Target: citrate lyase holo-[acyl-carrier protein] synthase from Bombilactobacillus mellifer

Target sequence: MLNNVFTAGIPQTITAVLQQRDLRAATQTYWLNHCPQATLIDVKLNIPGPIKNNLALNFLFNQGRSRWLQGEPALHLVVEWNCPSGNEALYWTTQEAVAVKQRAIVFEEQDTLGRLFDIDVLKAPDVHLSRQDLQLPSRRCLICPRPAKQCARSRQHSIKELQLWISQLFLQEQS

Starting minibinder: MFEDMTEEELRDLVVEYLLRKFDPDNTDENDSLLEQIFSIPEVMDKEQFLKFISENEDEFWELYEELQ

Here is the predicted structure of the unmutated complex.
Amino acid sequence: MLNNVFTAGIPQTITAVLQQRDLRAATQTYWLNHCPQATLIDVKLNIPGPIKNNLALNFLFNQGRSRWLQGEPALHLVVEWNCPSGNEALYWTTQEAVAVKQRAIVFEEQDTLGRLFDIDVLKAPDVHLSRQDLQLPSRRCLICPRPAKQCARSRQHSIKELQLWISQLFLQEQS
Amino acid sequence: MFEDMTEEELRDLVVEYLLRKFDPDNTDENDSLLEQIFSIPEVMDKEQFLKFISENEDEFWELYEELQ
Repeated sequence: MLNNVFTAGIPQTITAVLQQRDLRAATQTYWLNHCPQATLIDVKLNIPGPIKNNLALNFLFNQGRSRWLQGEPALHLVVEWNCPSGNEALYWTTQEAVAVKQRAIVFEEQDTLGRLFDIDVLKAPDVHLSRQDLQLPSRRCLICPRPAKQCARSRQHSIKELQLWISQLFLQEQS
Repeated sequence: MFEDMTEEELRDLVVEYLLRKFDPDNTDENDSLLEQIFSIPEVMDKEQFLKFISENEDEFWELYEELQ
């Protein structure tokens, strides 16, 4: 109850999340078609429950993104979304996609905020470079070692439990 | 009729719909999307399920017939 950051924000429907996904996909496709030699990087948060954004979650996005960017020279911002459906930024770079993805996975695994992040790396014509393509394990749950998708499908952790864990991350980042 | 289904039956139907649409081959292509949206049905009520189904009515009738 105390320090629960999920008391603020506009609850999102399934439809709203899917509409943002469609906008994301269309934007990615546009840039891959017009800059086929570029590597695209889509940085976003995986937030449980219908509240996907608020001031606290935006702060977490900016904190984690800032630390990730310190290891990423020569990124060029394409678009940034700070809307009720979430925080997201799309970048392009001339760096090799595999190298970018490997560093992104290191960030996702090692940074204190890393498990909240989903950093997708794309190449023309429409290749999403996955952890599986690199023979690496799937992304882990926020609070346990299980694959994140498996935990979500089985409802292994309550939404309140996951949200409280994120609220604790927010407090830690402010100190 | 979807209106005659219980909230839990509607939740199961909506979850099945999302799985078939976005994870038909159980790959990691849509893992992030699925993580984000699986938690929303958990907190929806019956009115919200019926609204979502009505917005995708043709697909839900197809799914319902496939499950018979």

The structures and binding effects below, however plausible, were computed rather than measured.

## Variant 1

In the starting binder, the swaps F22->H + D28->E + F38->H + V43->I made predicted binding much weaker. H22 in helix 1 traded packing against target R21 for a hydrogen bond, and H38 in helix 2 lost target A152. Loop residue E28 gained hydrogen bonds to target S130 and R131, while I43 stayed on target P50. Losing the hydrophobic phenyl rings may have outweighed the polar gains.

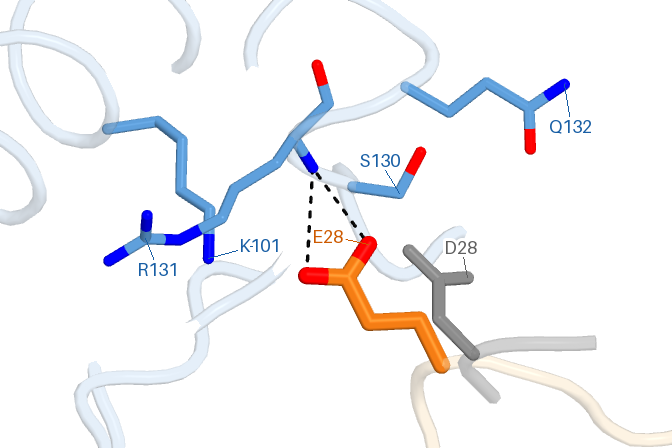
D28->E near target S130, R131 and Q132, with the old side chain gray, the new one orange and target residues blue. Each close-up shows one of several predicted models, with close polar atoms joined by dashes; the description keeps to bonds found in a majority of the models.

## Variant 2

L33->N + E35->D + I40->F + F52->Y was predicted to bind worse than the incumbent, still the starting design. In helix 2, N33 gave up leucine's packing against target L18 and R21. The shorter D35 kept the salt bridge to target R139 but lost N46 and A148. F40 spread across a wider target patch, including I14, V17 and P50, apparently without making up the difference.

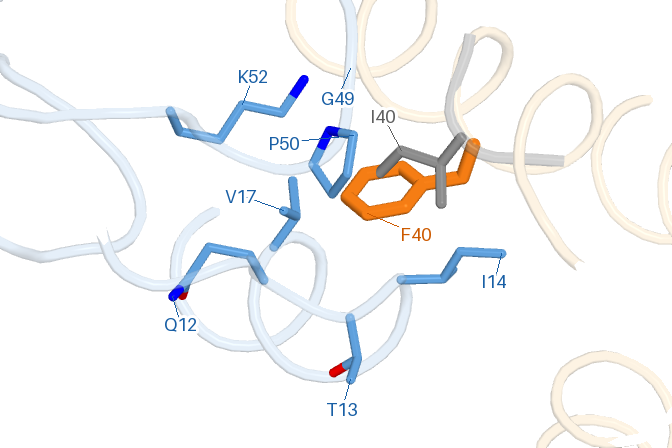
I40->F among target I14, V17, P50 and K52.

## Variant 3

By the model, E35->D + Q36->E + I40->R + P41->D was far less likely to bind. No reliable pose emerged, so new contacts could not explain the result. In the incumbent, I40 and P41 of helix 2 lay against target I14, a nonpolar side chain that would probably be a poor partner for charged ones.

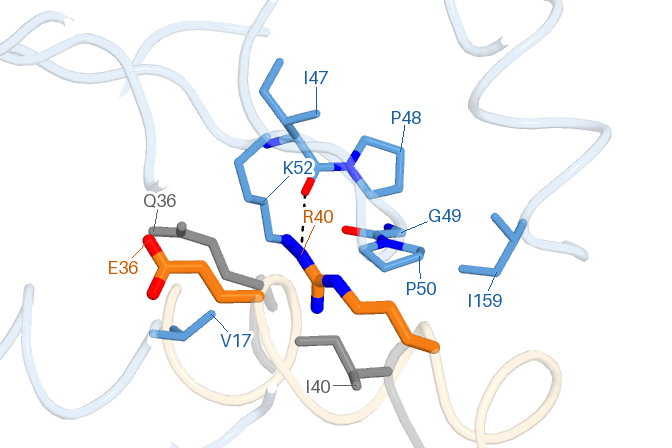
I40->R + Q36->E with target V17, P48, P50 and K52.

## Variant 4

E8->P + T27->K + L34->K + E35->K was predicted to destabilize the complex greatly. Binder L34 had rested against target K149, and lysine there brought like charges together. K35 lost the salt bridge to target R139, and loop residue K27 lost the backbone hydrogen bond to target K149. Added positive charge probably suited this basic surface poorly.

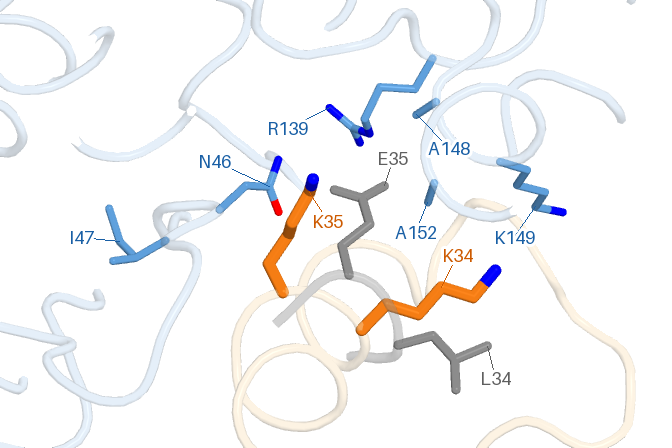
E35->K + L34->K near target N46, R139 and K149.

## Variant 5

Predicted binding was much weaker with L18->W + T27->D + Q36->N + F52->I. Binder W18 still touched target I14, but I52 in helix 3 no longer did, and D27 barely reached target K149. The shorter N36 left target N46 for V17 while still hydrogen bonding to target K52. The damage could not be traced to a single swap.

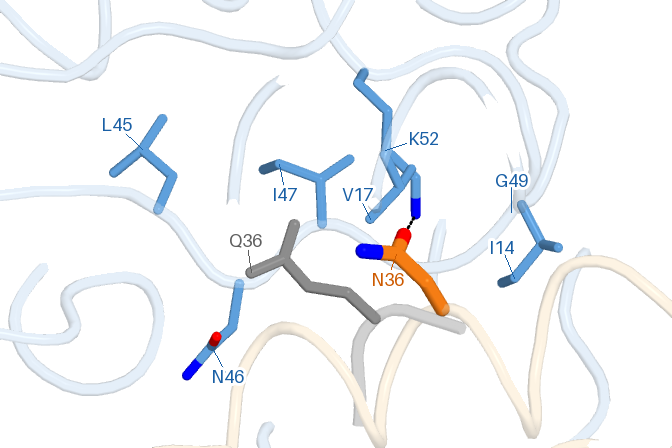
Q36->N beside target V17, N46 and K52.

## Variant 6

F22->D + L33->Q + E42->W + V43->Y was predicted to be strongly deleterious. Binder F22 and L33 had both covered target L18 and R21. D22 instead paired with target K149 and R153, and Q33 held only target R21. W42 kept the same partners and Y43 added target G49 and I159, but uncovering hydrophobic target L18 may have cost more.

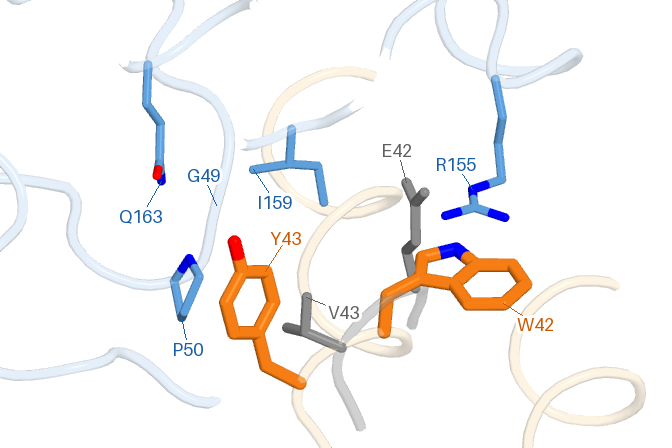
V43->Y + E42->W near target P50, R155 and I159.

## Variant 7

F22->Y + N26->D + L34->V + F52->Y was predicted to be neutral, leaving the starting design as incumbent. Binder Y22, V34 and Y52 still met target L18, K149 and I14, respectively, consistent with their retained aromatic or aliphatic character. In the loop, D26 replaced a hydrogen bond to target K149 with salt bridges to K149 and R153, without a net gain for the set.

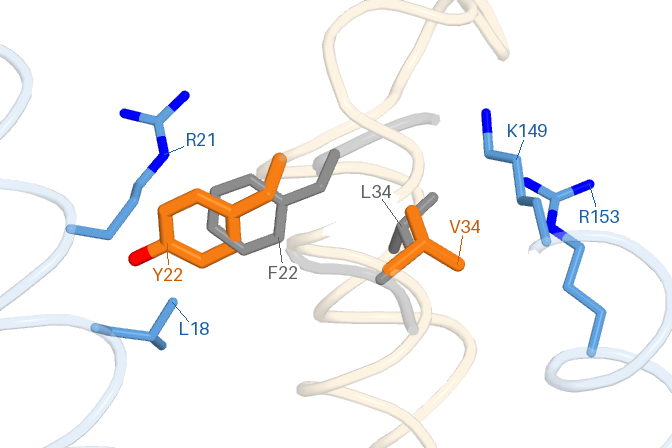
F22->Y + L34->V with target L18, R21, K149 and R153.

## Variant 8

D28->P was predicted to stabilize the complex and became the incumbent. This loop position only grazed the target, near S130 to Q132 before and H128 afterward. Its neighbors changed more: binder D25 gained a salt bridge to target R153, while binder D23, N26 and T27 lost their bonds to target K149. Proline restricts the backbone and may have favored a different loop shape, though the contacts alone did not explain the gain.

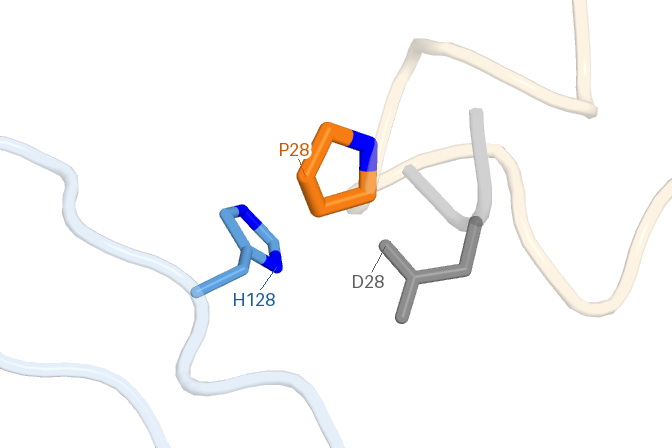
D28->P near target H128, with the old binder laid onto the new pose.

## Variant 9

Against the new incumbent, D31->S + F38->E + E42->D + E55->Q was predicted to bind far worse. In helix 2, S31 lost aspartate's salt bridges to target R139 and K149, and E38 replaced aromatic packing against target R153 with a salt bridge. D42 and Q55 kept their bonds to target R155 and T15, respectively, making positions 31 and 38 the likelier causes.

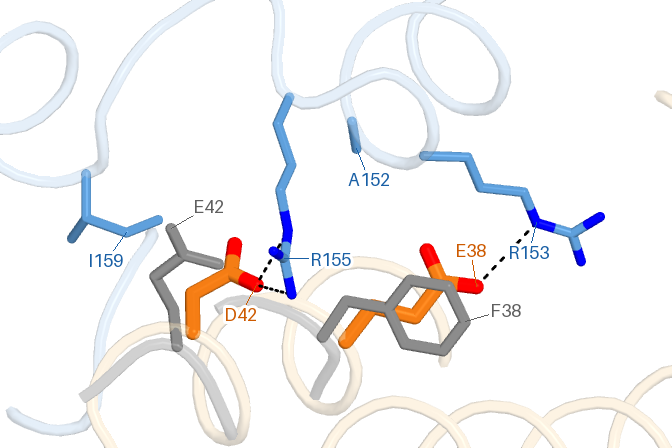
E42->D + F38->E near target R153, R155 and I159.

## Variant 10

E8->D + T27->F + I37->L + I40->L gave stronger predicted binding, and all four swaps joined P28 in the incumbent. In helix 2, L37 kept target I14, V17 and L18, while L40 added target G49 to I14 and P50. Leucine's different branching may have fitted this nonpolar surface better. Binder D8 and F27 made no lasting target contact, but indirect effects remained possible, since loop residue D23 gained a salt bridge to target R153.

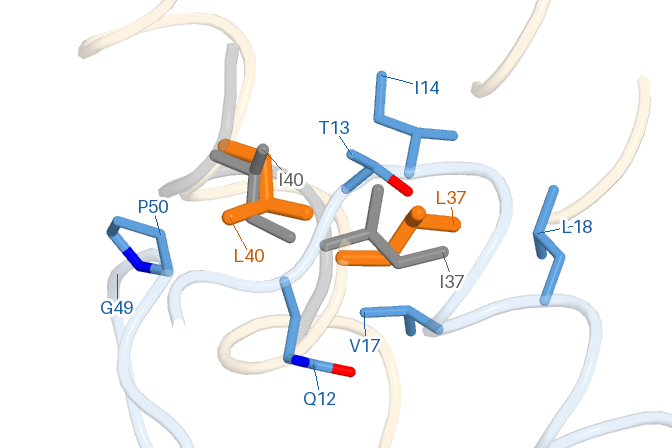
I40->L + I37->L with target I14, V17, L18, G49 and P50.

## Variant 11

F52->Y alone left predicted binding about the same and was not carried forward. Either ring in helix 3 lay against target I14, suggesting that the added hydroxyl mattered little.

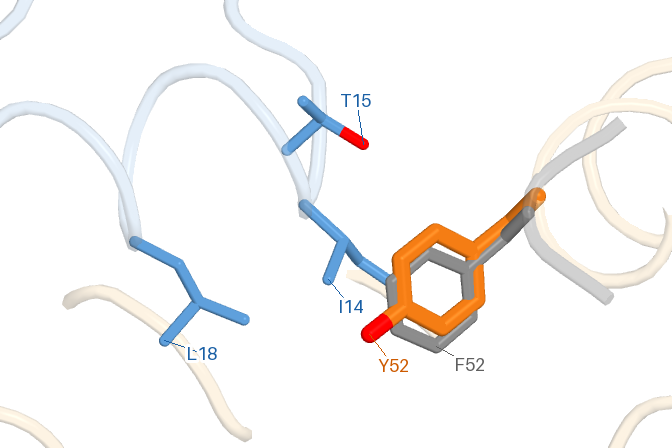
F52->Y beside target I14, T15 and L18.

## Variant 12

With P24->W + S32->Q + L37->V + S39->M, the design was less likely to bind, by the model. The smaller V37 lost target I14, and M39, lacking serine's hydroxyl, lost the hydrogen bond to the backbone of target G49. These helix 2 losses may have outweighed new contacts from W24 to target K149 and R153 and from Q32 to target N46 and R139.

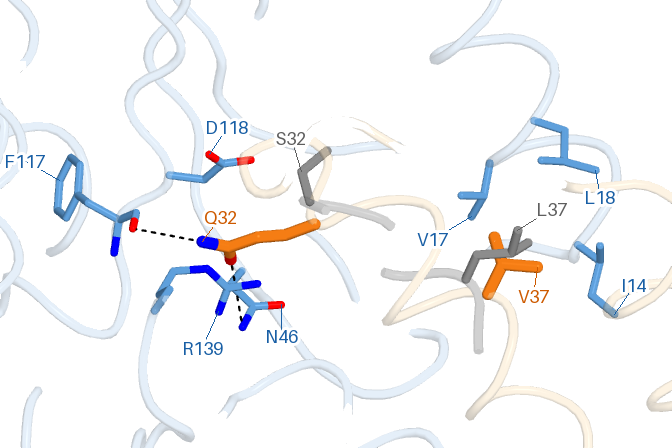
S32->Q + L37->V with target I14, V17, N46, D118 and R139.

## Variant 13

S32->A was predicted to be neutral, so the incumbent kept serine. Alanine, early in helix 2, lost the hydrogen bond to target D118 but sat against both D118 and K44. That bond was perhaps dispensable, or offset by the new packing.

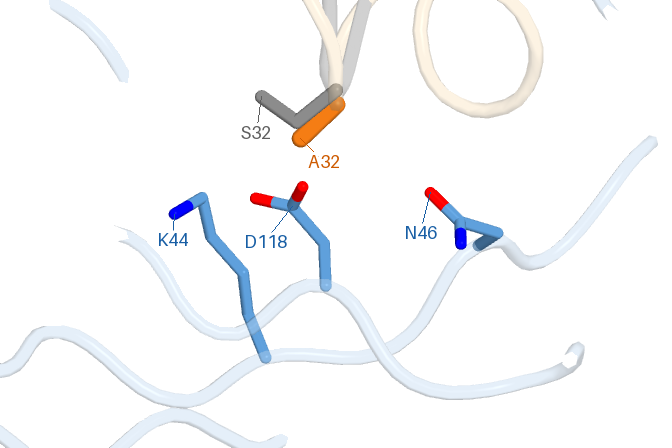
S32->A near target K44, N46 and D118.

## Variant 14

D31->H + L33->F + L34->F + E42->D was predicted to destabilize the complex. H31 still touched target R139 but lost the salt bridge and backbone hydrogen bond to it. Binder L34 had nestled among target A148, K149 and A152, whereas F34, perhaps too bulky, only brushed K149. Wider packing by F33 and a salt bridge from D42 to target R155 apparently did not compensate.

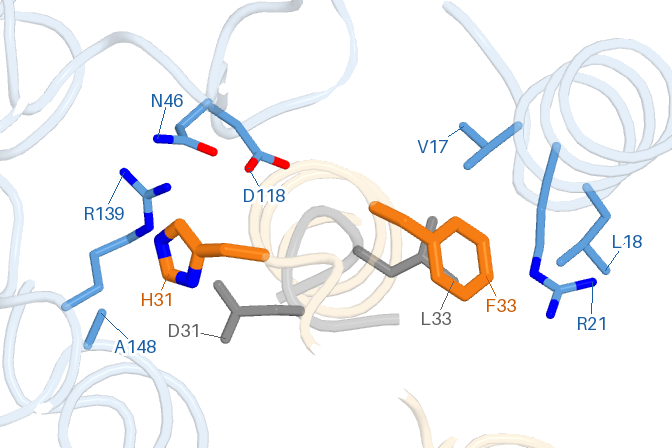
D31->H + L33->F with target V17, L18, R21 and R139.

## Variant 15

F27->Y + N30->D + S54->E + E62->D was predicted to be deleterious. Of these binder positions, only loop residue N30 had made a steady contact, a hydrogen bond to target R21. D30 lost it and formed no salt bridge despite its complementary charge. Binder D23 and D25 also lost salt bridges to target R153 and K149, respectively, suggesting a shifted loop.

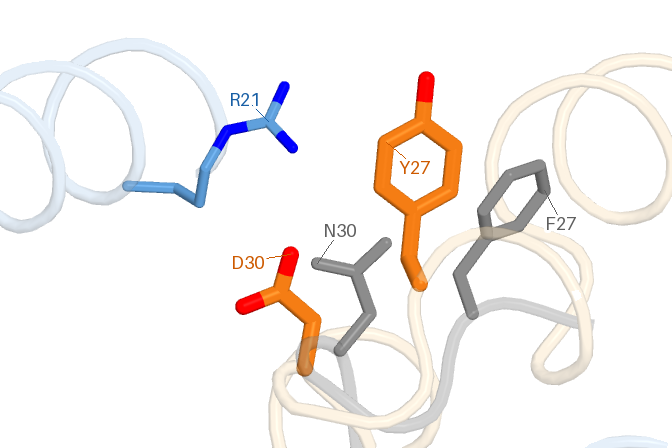
N30->D + F27->Y with target R21.

## Variant 16

Predicted binding was weaker after D23->N + E35->Q + Q36->S + L37->V. The uncharged N23 and Q35 lost salt bridges to target R153 and R139, respectively. S36 bonded to target K52 but no longer to the L45 backbone, and V37 came away from target I14, V17 and L18. Lost charge pairing and lost packing could both have contributed.

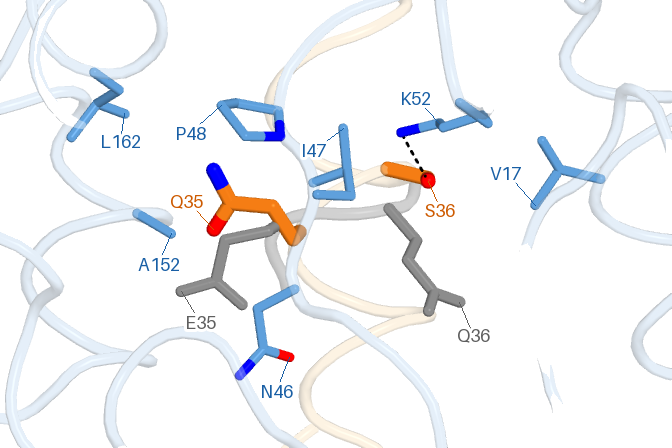
E35->Q + Q36->S near target N46, P48 and K52.

## The resulting design

The best design by prediction was variant 10, which differed from the start by E8->D + T27->F + D28->P + I37->L + I40->L and had a confidently modelled interface.

Final sequence: MFEDMTEDELRDLVVEYLLRKFDPDNFPENDSLLEQLFSLPEVMDKEQFLKFISENEDEFWELYEELQ

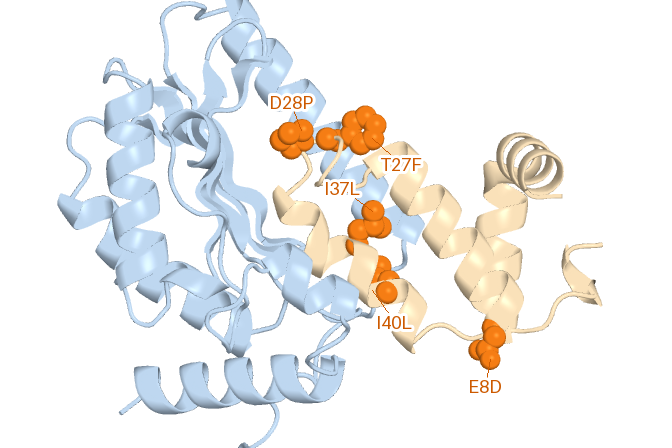
The whole final complex, with the target pale blue, the binder pale orange and side chains that differ from the start as orange spheres.

## What the target wanted from a binder

The predictions favored a hydrophobic face on helix 2, with binder L37 over target I14, V17 and L18, and binder L40 over target I14, G49 and P50. Binder L33 and L34 extended that face, supported by aromatic rings at 22 and 52, where tyrosine was tolerated.

They also favored acidic side chains facing the target's basic patch: binder D31 and E35 at target R139, and binder D23 and D25 around target K149 and R153. Binder N30, Q36 and S39 supplied hydrogen bonds, while position 32 accepted serine or alanine. Proline at loop position 28 was the only swap predicted to be beneficial in isolation.

Variants with weaker predicted binding included those that put lysine at 34 or 35, otherwise replaced D31, E35 or Q36, made 33 or 38 polar, charged 22 or 40, or shortened 37 to valine. These swaps always came with others, so they marked likely things to avoid rather than isolated causes.